Side-chain preferences of a nanobody against an Erwiniaceae tautomerase family protein

The target was a tautomerase family protein from Erwiniaceae, with the sequence: MPFSRIALPVGTTSDFRTSLSEILHLTLVDFFDVPPDDCFQLLDEYAPEQRVFPRHYLGGPRSEGFIWFHITAGRPRSVEQKQQFYHHLAHRLSSELAVRPEDVMVTLSFTQPEDWSFACGNAFHWPAENTL

The starting binder was a nanobody (VHH), with the sequence: QLQLQESGPGLVKPSETLSLTCTVSGGPLLIIGYANGWIRQPPGKGLEWIGHINHVRVTAYNPSLENRVTISVDTSKNQFSLKLSSVTAADTAVYYCARLRYVDDLDIIIVYRGQGTLVTVSS

Here is the predicted structure of the unmutated complex.
Amino acid sequence: MPFSRIALPVGTTSDFRTSLSEILHLTLVDFFDVPPDDCFQLLDEYAPEQRVFPRHYLGGPRSEGFIWFHITAGRPRSVEQKQQFYHHLAHRLSSELAVRPEDVMVTLSFTQPEDWSFACGNAFHWPAENTL
Amino acid sequence: QLQLQESGPGLVKPSETLSLTCTVSGGPLLIIGYANGWIRQPPGKGLEWIGHINHVRVTAYNPSLENRVTISVDTSKNQFSLKLSSVTAADTAVYYCARLRYVDDLDIIIVYRGQGTLVTVSS
Repeated sequence: MPFSRIALPVGTTSDFRTSLSEILHLTLVDFFDVPPDDCFQLLDEYAPEQRVFPRHYLGGPRSEGFIWFHITAGRPRSVEQKQQFYHHLAHRLSSELAVRPEDVMVTLSFTQPEDWSFACGNAFHWPAENTL
Repeated sequence: QLQLQESGPGLVKPSETLSLTCTVSGGPLLIIGYANGWIRQPPGKGLEWIGHINHVRVTAYNPSLENRVTISVDTSKNQFSLKLSSVTAADTAVYYCARLRYVDDLDIIIVYRGQGTLVTVSS
């Protein structure tokens, strides 16, 4: 974990979506202390009539290229970790994929261990050695 | 093989700043997927995570301490440091520097740890 939903418009190329996924993952590794092998993502494509959002709400102008990153994580991250994550995600998407920073929206949800079942109906409590 | 060694004063006066340095030998200071951090053990109590700094210098601190804590790195000396300001007797503990890794959202594991240094806060 974390687990991410990426809401984007239909019509992007497979190469774009692969790069988008990789940029998100590496930014989580760098700024949220995510282990490099922990990657859970769904890329949700929406038709124009399924996408309703303001063009000028607390930022903008947003274009038809608007992307929403909804990230669900277990442990809370600090204010500094969140600010660095938002900044570097938008910057990397802009510099590497020409995504407009105005089109990048992030929301975070933090959860408790009891909110997760990873498989087989088991509650999350797998023990790890040398835990703090 | 990687080794971590704490250094710094063992006695600090109340209201002053506790300052410790950890020297990393046998390997690099900054590694993707790892963090360098500080933990402490007050007398008769369990380990308490203080904070850490990761491979891109992003910090995370224990919320109960965050107003008083600074962790930083010096790559030229292969060192990282702790500053804890405005200390009181409650800050008396054995302080350990450590190489840490998040395994999941429940667990931060200690991959390597120093031997620890006692810091006493006393008038």

Residues were numbered sequentially along each chain, without an antibody numbering scheme. All structures and effects on binding were computed rather than measured, and may be mistaken.

The site lay largely on target loops. The binder's CDR2 met the stretch from target V29 to D33. CDR3 reached a patch formed by target M1, G74, R75, R77, P113 and F124, and also ran alongside the target's C-terminal tail, N130 to L132. Each variant was compared with its parent, the best design up to that point.

1. The first edit was D to W at position 105 in CDR3. The aspartate lay against target M1, hydrogen-bonded with G74 and R75, and formed a salt bridge with R77. The edit yielded a binder predicted to grip the target about as firmly as the parent, and it was not kept. The tryptophan spread over a surface including target M1, P113, W116, F118, F124 and W126, but the aspartate's polar bonds vanished, as did a backbone hydrogen bond between binder I108 and target L132. The added packing may have roughly offset these losses.

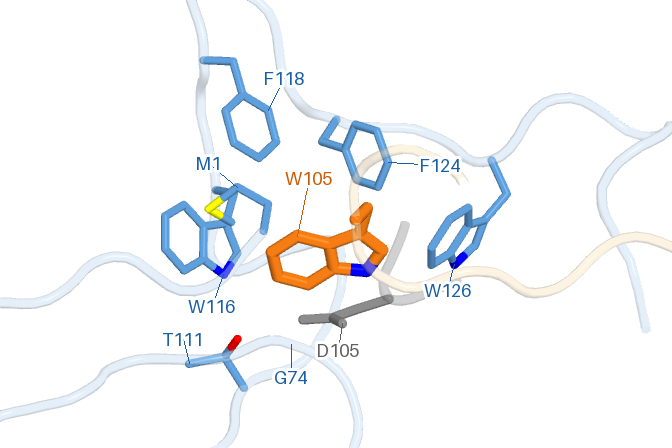
D to W at position 105, with the old side chain in gray, the new one in orange and target residues, including M1, W116 and F124, in blue. Each close-up shows one of several predicted models, with close polar atoms joined by dashes; the text follows the consensus of the predictions, so the two can differ.

2. The edit I to L at position 110 altered a CDR3 residue that rested on target L132. Predicted affinity, with the parent as reference, was maintained, and the isoleucine stayed. The leucine only grazed L132, while binder L106 gained contact with target R75 and binder D107 lost contact with target T131. These small shifts apparently amounted to little.

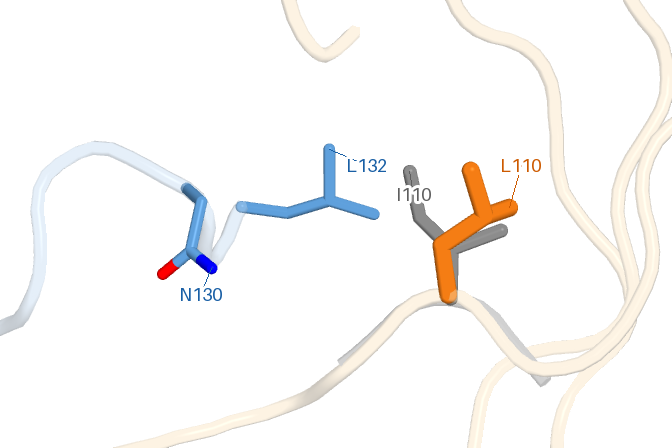
I to L at position 110, beside target N130 and L132.

3. In I to L at position 108, the original CDR3 residue packed against target L132 and shared a backbone hydrogen bond with it. What this variant did to modelled binding was improve it greatly, and it became the parent. The leucine kept both interactions, and the only change elsewhere was the loss of a hydrogen bond from binder H52 to target D33. The contacts did not explain the gain, although moving the side-chain branch away from the backbone may have eased the fit against the tail.

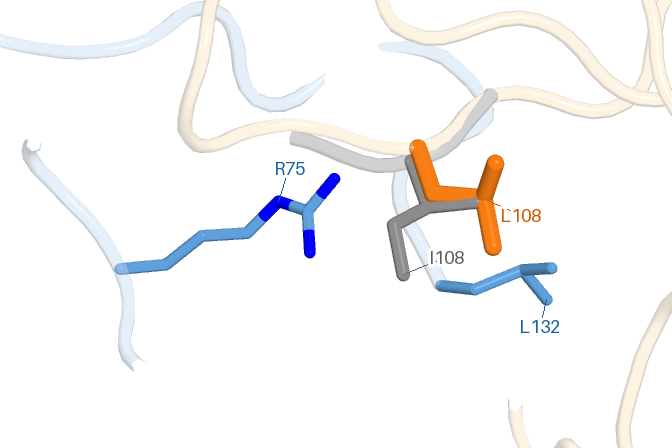
I to L at position 108, with target R75 and L132.

4. The edit H to K at position 52 replaced a CDR2 histidine that now only brushed target D33. It yielded a binder expected to hold the target far less firmly than the parent, and was set aside. The lysine formed a salt bridge with D33, but binder framework residue I39 lost contact with target L132, and binder D105 came near the like charge of target D38. The new ion pair may not have repaid the cost of shielding a charge from water and disturbing other contacts.

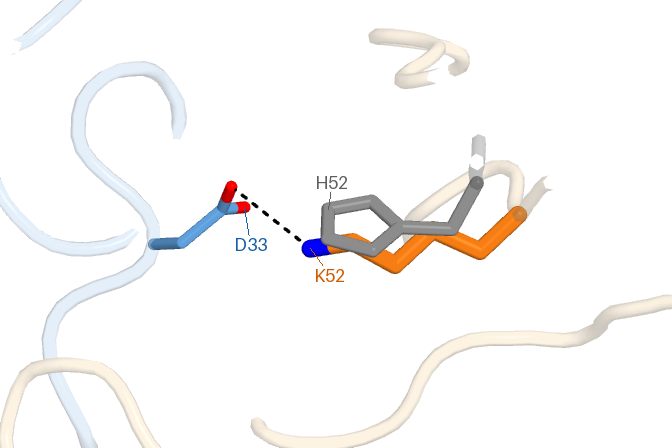
H to K at position 52, with target D33.

5. The same histidine, at the edge of target D33, was replaced in H to R at position 52. Computed affinity fell steeply relative to the parent, so H52 remained. Arginine also formed a salt bridge with D33, and CDR3 contacts were rearranged, with binder L106, for example, leaving target P113. Together with the lysine result, this suggested that a long cationic side chain was hard to accommodate here, even with an opposite charge within reach.

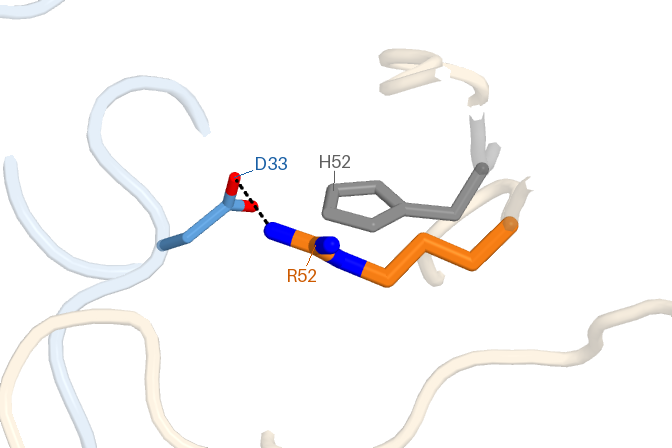
H to R at position 52, with target D33.

6. The edit I to L at position 109 changed a CDR3 residue lying against target N130. It did essentially nothing to predicted binding, and the parent was retained. The leucine touched target T131 as well as N130. Both are polar, so wider contact with them probably offered little hydrophobic benefit.

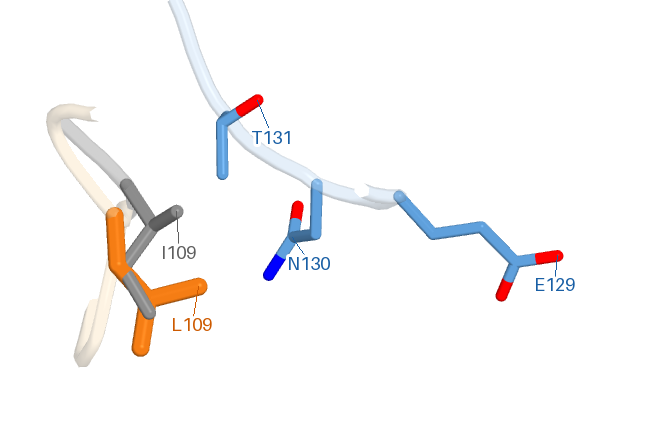
I to L at position 109, alongside target E129, N130 and T131.

7. In Y to W at position 102, the original CDR3 tyrosine lay against target D33 and R75. The resulting binder was predicted to grip about as firmly as the parent and was not carried forward. Tryptophan met the same residues, and binder D105 gained a salt bridge with target R75. Either aromatic ring seemed able to cover this surface.

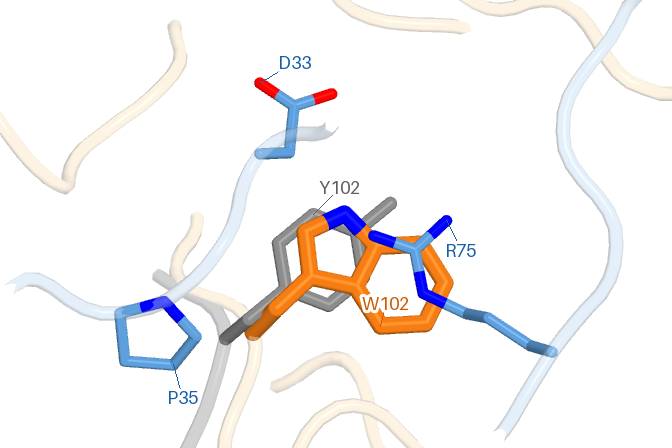
Y to W at position 102, with target D33, P35 and R75.

8. The edit L to T at position 106 replaced a CDR3 leucine nestled among target M1, G74, P113 and F124. Predicted affinity decreased sharply from that of the parent, and the edit was dropped. The variant could not be placed reliably on the target, so its contacts were unknown. A shorter, more polar side chain would plausibly have left this mostly nonpolar pocket underfilled.

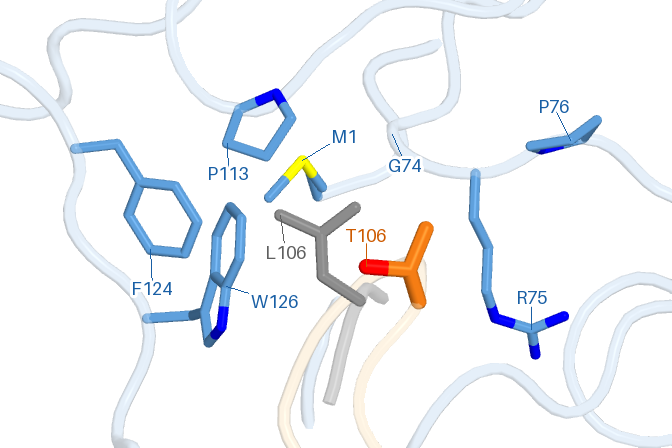
L to T at position 106, superimposed on the parent's pose, with target residues including M1, G74, P113 and F124.

9. The edit I to L at position 110 was made again, now in the parent carrying L108. Here the isoleucine contacted target L132 and formed a backbone hydrogen bond with target N130. The variant left computed binding essentially unchanged and was not adopted. The backbone bond survived, while both this residue and binder W49 lost their packing against L132. The backbone pairing may have mattered more than the exact shape of the side chain.

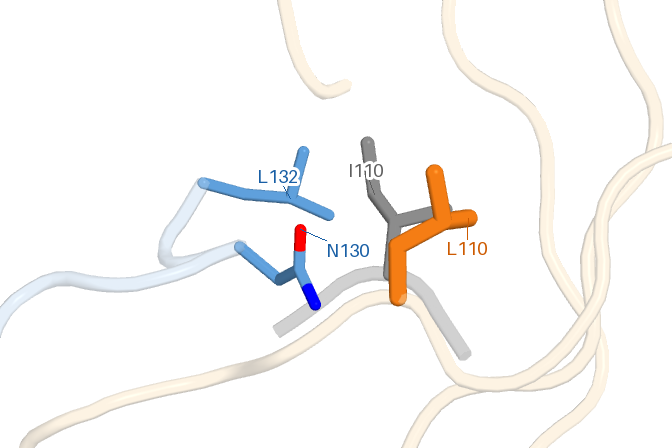
I to L at position 110, near target N130 and L132.

10. The edit I to V at position 109 shortened the side chain that touched target N130. It yielded a binder modelled to hold the target about as firmly as the parent, which stayed in place. The valine contacted target T131 instead, suggesting that little depended on which tail residue this side chain met.

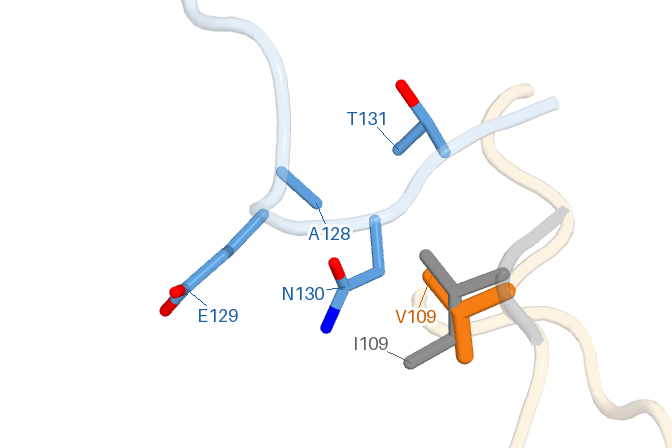
I to V at position 109, with target A128 to T131.

11. In A to Q at position 35, the original CDR1 alanine had no consistent contact with the target. Predicted affinity increased over that of the parent, and this variant, carrying Q35 and L108, took its place. The glutamine lay against target D33 and hydrogen-bonded to it, while binder H55 gained packing against target D30. A neutral amide long enough to reach the carboxylate probably made use of a previously idle position.

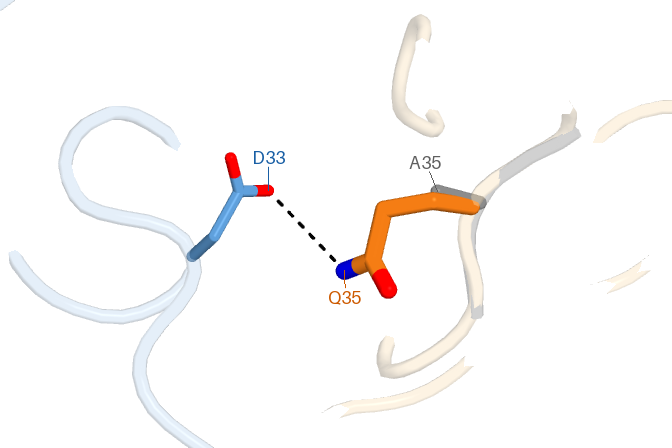
A to Q at position 35, with target D33.

12. The edit D to W at position 105 was repeated in this parent, where the aspartate touched target M1 and P2, hydrogen-bonded through its backbone to R75 and formed a salt bridge with R77. Its effect on modelled binding was to reduce it greatly, and D105 was retained. The tryptophan kept the backbone bond and reached target W116, F118 and F124, but the salt bridge was gone and binder L106 lost contact with target M1. Aromatic packing apparently failed to compensate, though the contacts did not clearly explain why the exchange cost so much more than in variant 1.

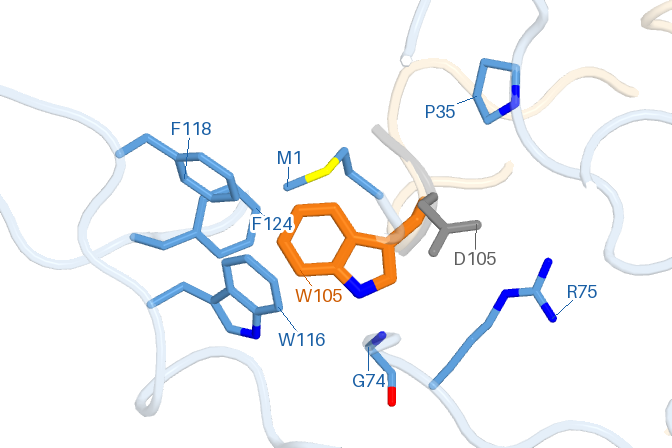
D to W at position 105, with target residues including M1, R75, W116, F118 and F124.

13. The edit L to Y at position 108 replaced the leucine that held target L132 through packing and a backbone hydrogen bond. It yielded a binder predicted to grip less firmly than the parent, and was discarded. The tyrosine lost both interactions and merely skimmed target N130 and T131, although binder D105 gained a salt bridge with target R75. The ring was probably too bulky to preserve the close pairing with the end of the tail.

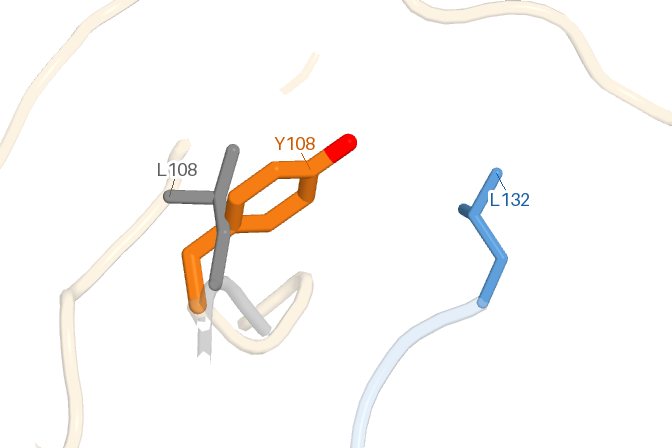
L to Y at position 108, with target L132.

14. In L to W at position 106, the parent's leucine contacted target M1, G74, R75, P113 and F124. Computed affinity increased, and the variant became the parent. Tryptophan preserved those contacts, extended to target Q112 and W116, and hydrogen-bonded to the backbone of target T111. Binder D105 also gained a backbone hydrogen bond and a salt bridge with target R75. The indole likely filled the pocket more completely while supplying a hydrogen-bond donor, a reading consistent with the predicted loss for the small threonine.

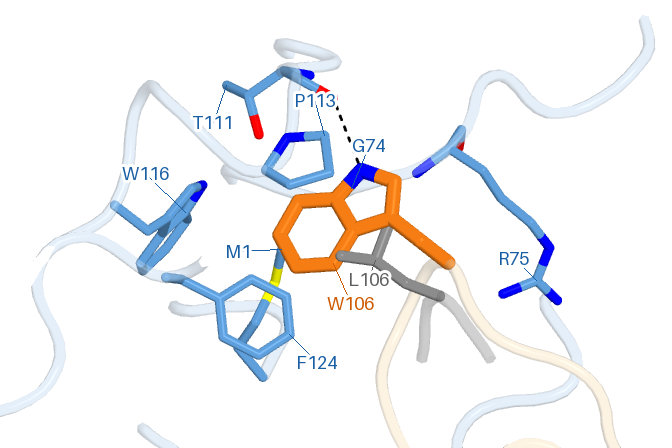
L to W at position 106, with target residues including M1, T111, P113, W116 and F124.

15. The edit I to V at position 109 was repeated with W106 present, the isoleucine still resting on target N130. The variant did essentially nothing to expected binding and was not kept. Valine touched both N130 and T131 of the target, again suggesting a position indifferent to modest changes in aliphatic shape.

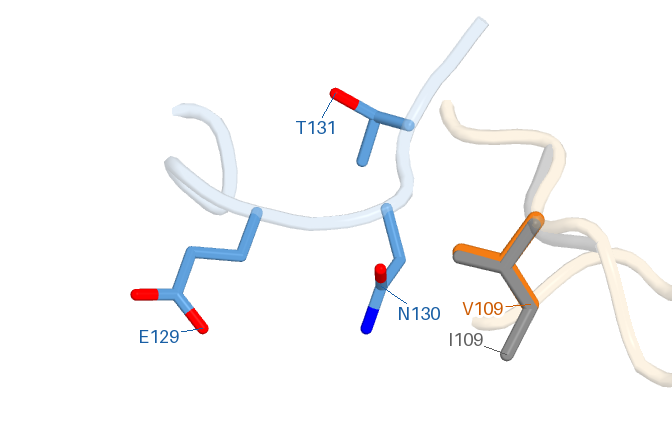
I to V at position 109, beside target E129, N130 and T131.

16. The edit L to R at position 100 changed a CDR3 leucine in marginal contact with target L132. It yielded a binder predicted to hold the target less firmly than the parent, so the leucine stayed. Arginine hydrogen-bonded to the backbone of L132, but binder I110 lost its packing there, and target D33 exchanged its hydrogen bond with binder Q35 for one with binder H52. The long, charged side chain may have disturbed more useful contacts than it supplied.

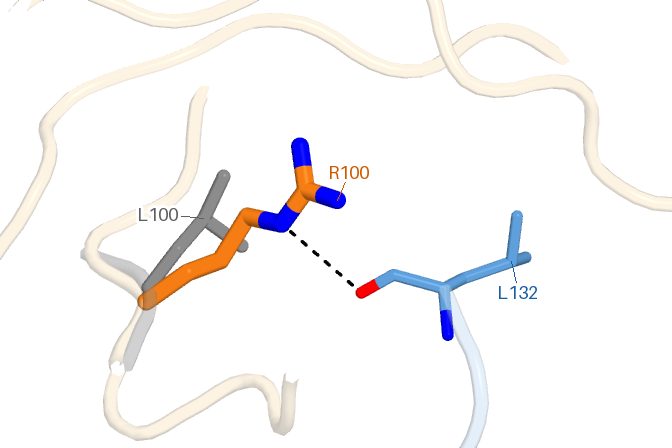
L to R at position 100, with target L132.

17. In N to D at position 54, the original CDR2 asparagine hydrogen-bonded to target D33 and to the backbone of target D30. Modelled affinity decreased relative to the parent, and the edit was not retained. The aspartate made neither bond and placed its negative charge near D33. The likely cause was the exchange of a hydrogen-bond donor for a similarly sized group that repelled its former partner.

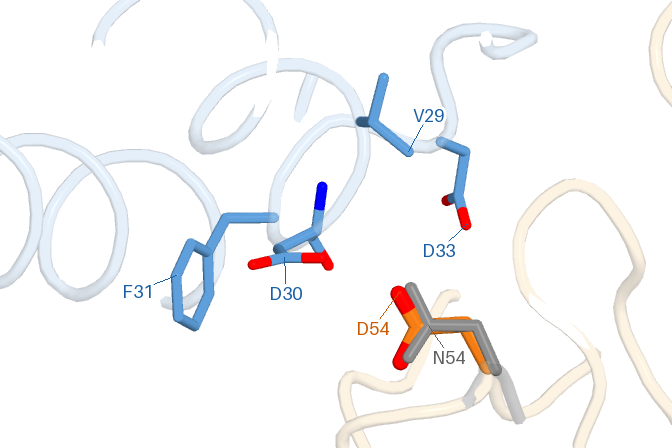
N to D at position 54, with target V29, D30, F31 and D33.

The best design overall was variant 14, which combined A to Q at position 35, L to W at position 106 and I to L at position 108. It was predicted to bind far better than the starting nanobody, and its interface was modelled with confidence.

Its sequence was: QLQLQESGPGLVKPSETLSLTCTVSGGPLLIIGYQNGWIRQPPGKGLEWIGHINHVRVTAYNPSLENRVTISVDTSKNQFSLKLSSVTAADTAVYYCARLRYVDDWDLIIVYRGQGTLVTVSS

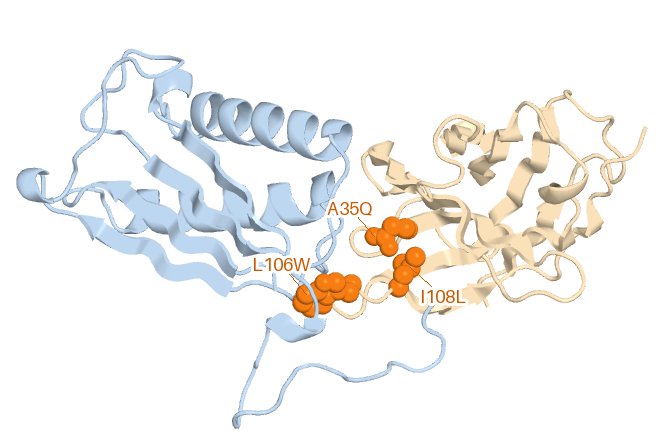
The whole final complex, with the target in pale blue, the binder in pale orange and the side chains that differ from the start as orange spheres.

Taken together, the predictions favored a binder anchored through CDR3. At position 106 they preferred a large aromatic side chain that could fill the pocket around target M1, P113, W116 and F124 and hydrogen-bond to the backbone of T111. Beside it, they supported keeping aspartate at position 105, paired with target R75 and R77. At position 108 they preferred leucine to isoleucine or tyrosine, with its backbone bonded to target L132. Around target D33 they favored neutral hydrogen-bond donors, namely glutamine at binder position 35 and asparagine at 54. Binder positions 102, 109 and 110 tolerated the conservative replacements tried.

The predictions disfavored a small polar residue at binder position 106, a bulky ring at 108 and a negative charge at 54, while tryptophan at 105 was neutral at best. They also disfavored lysine or arginine at position 52 and arginine at 100, where a new salt bridge or hydrogen bond came with lost contacts elsewhere and weaker predicted binding.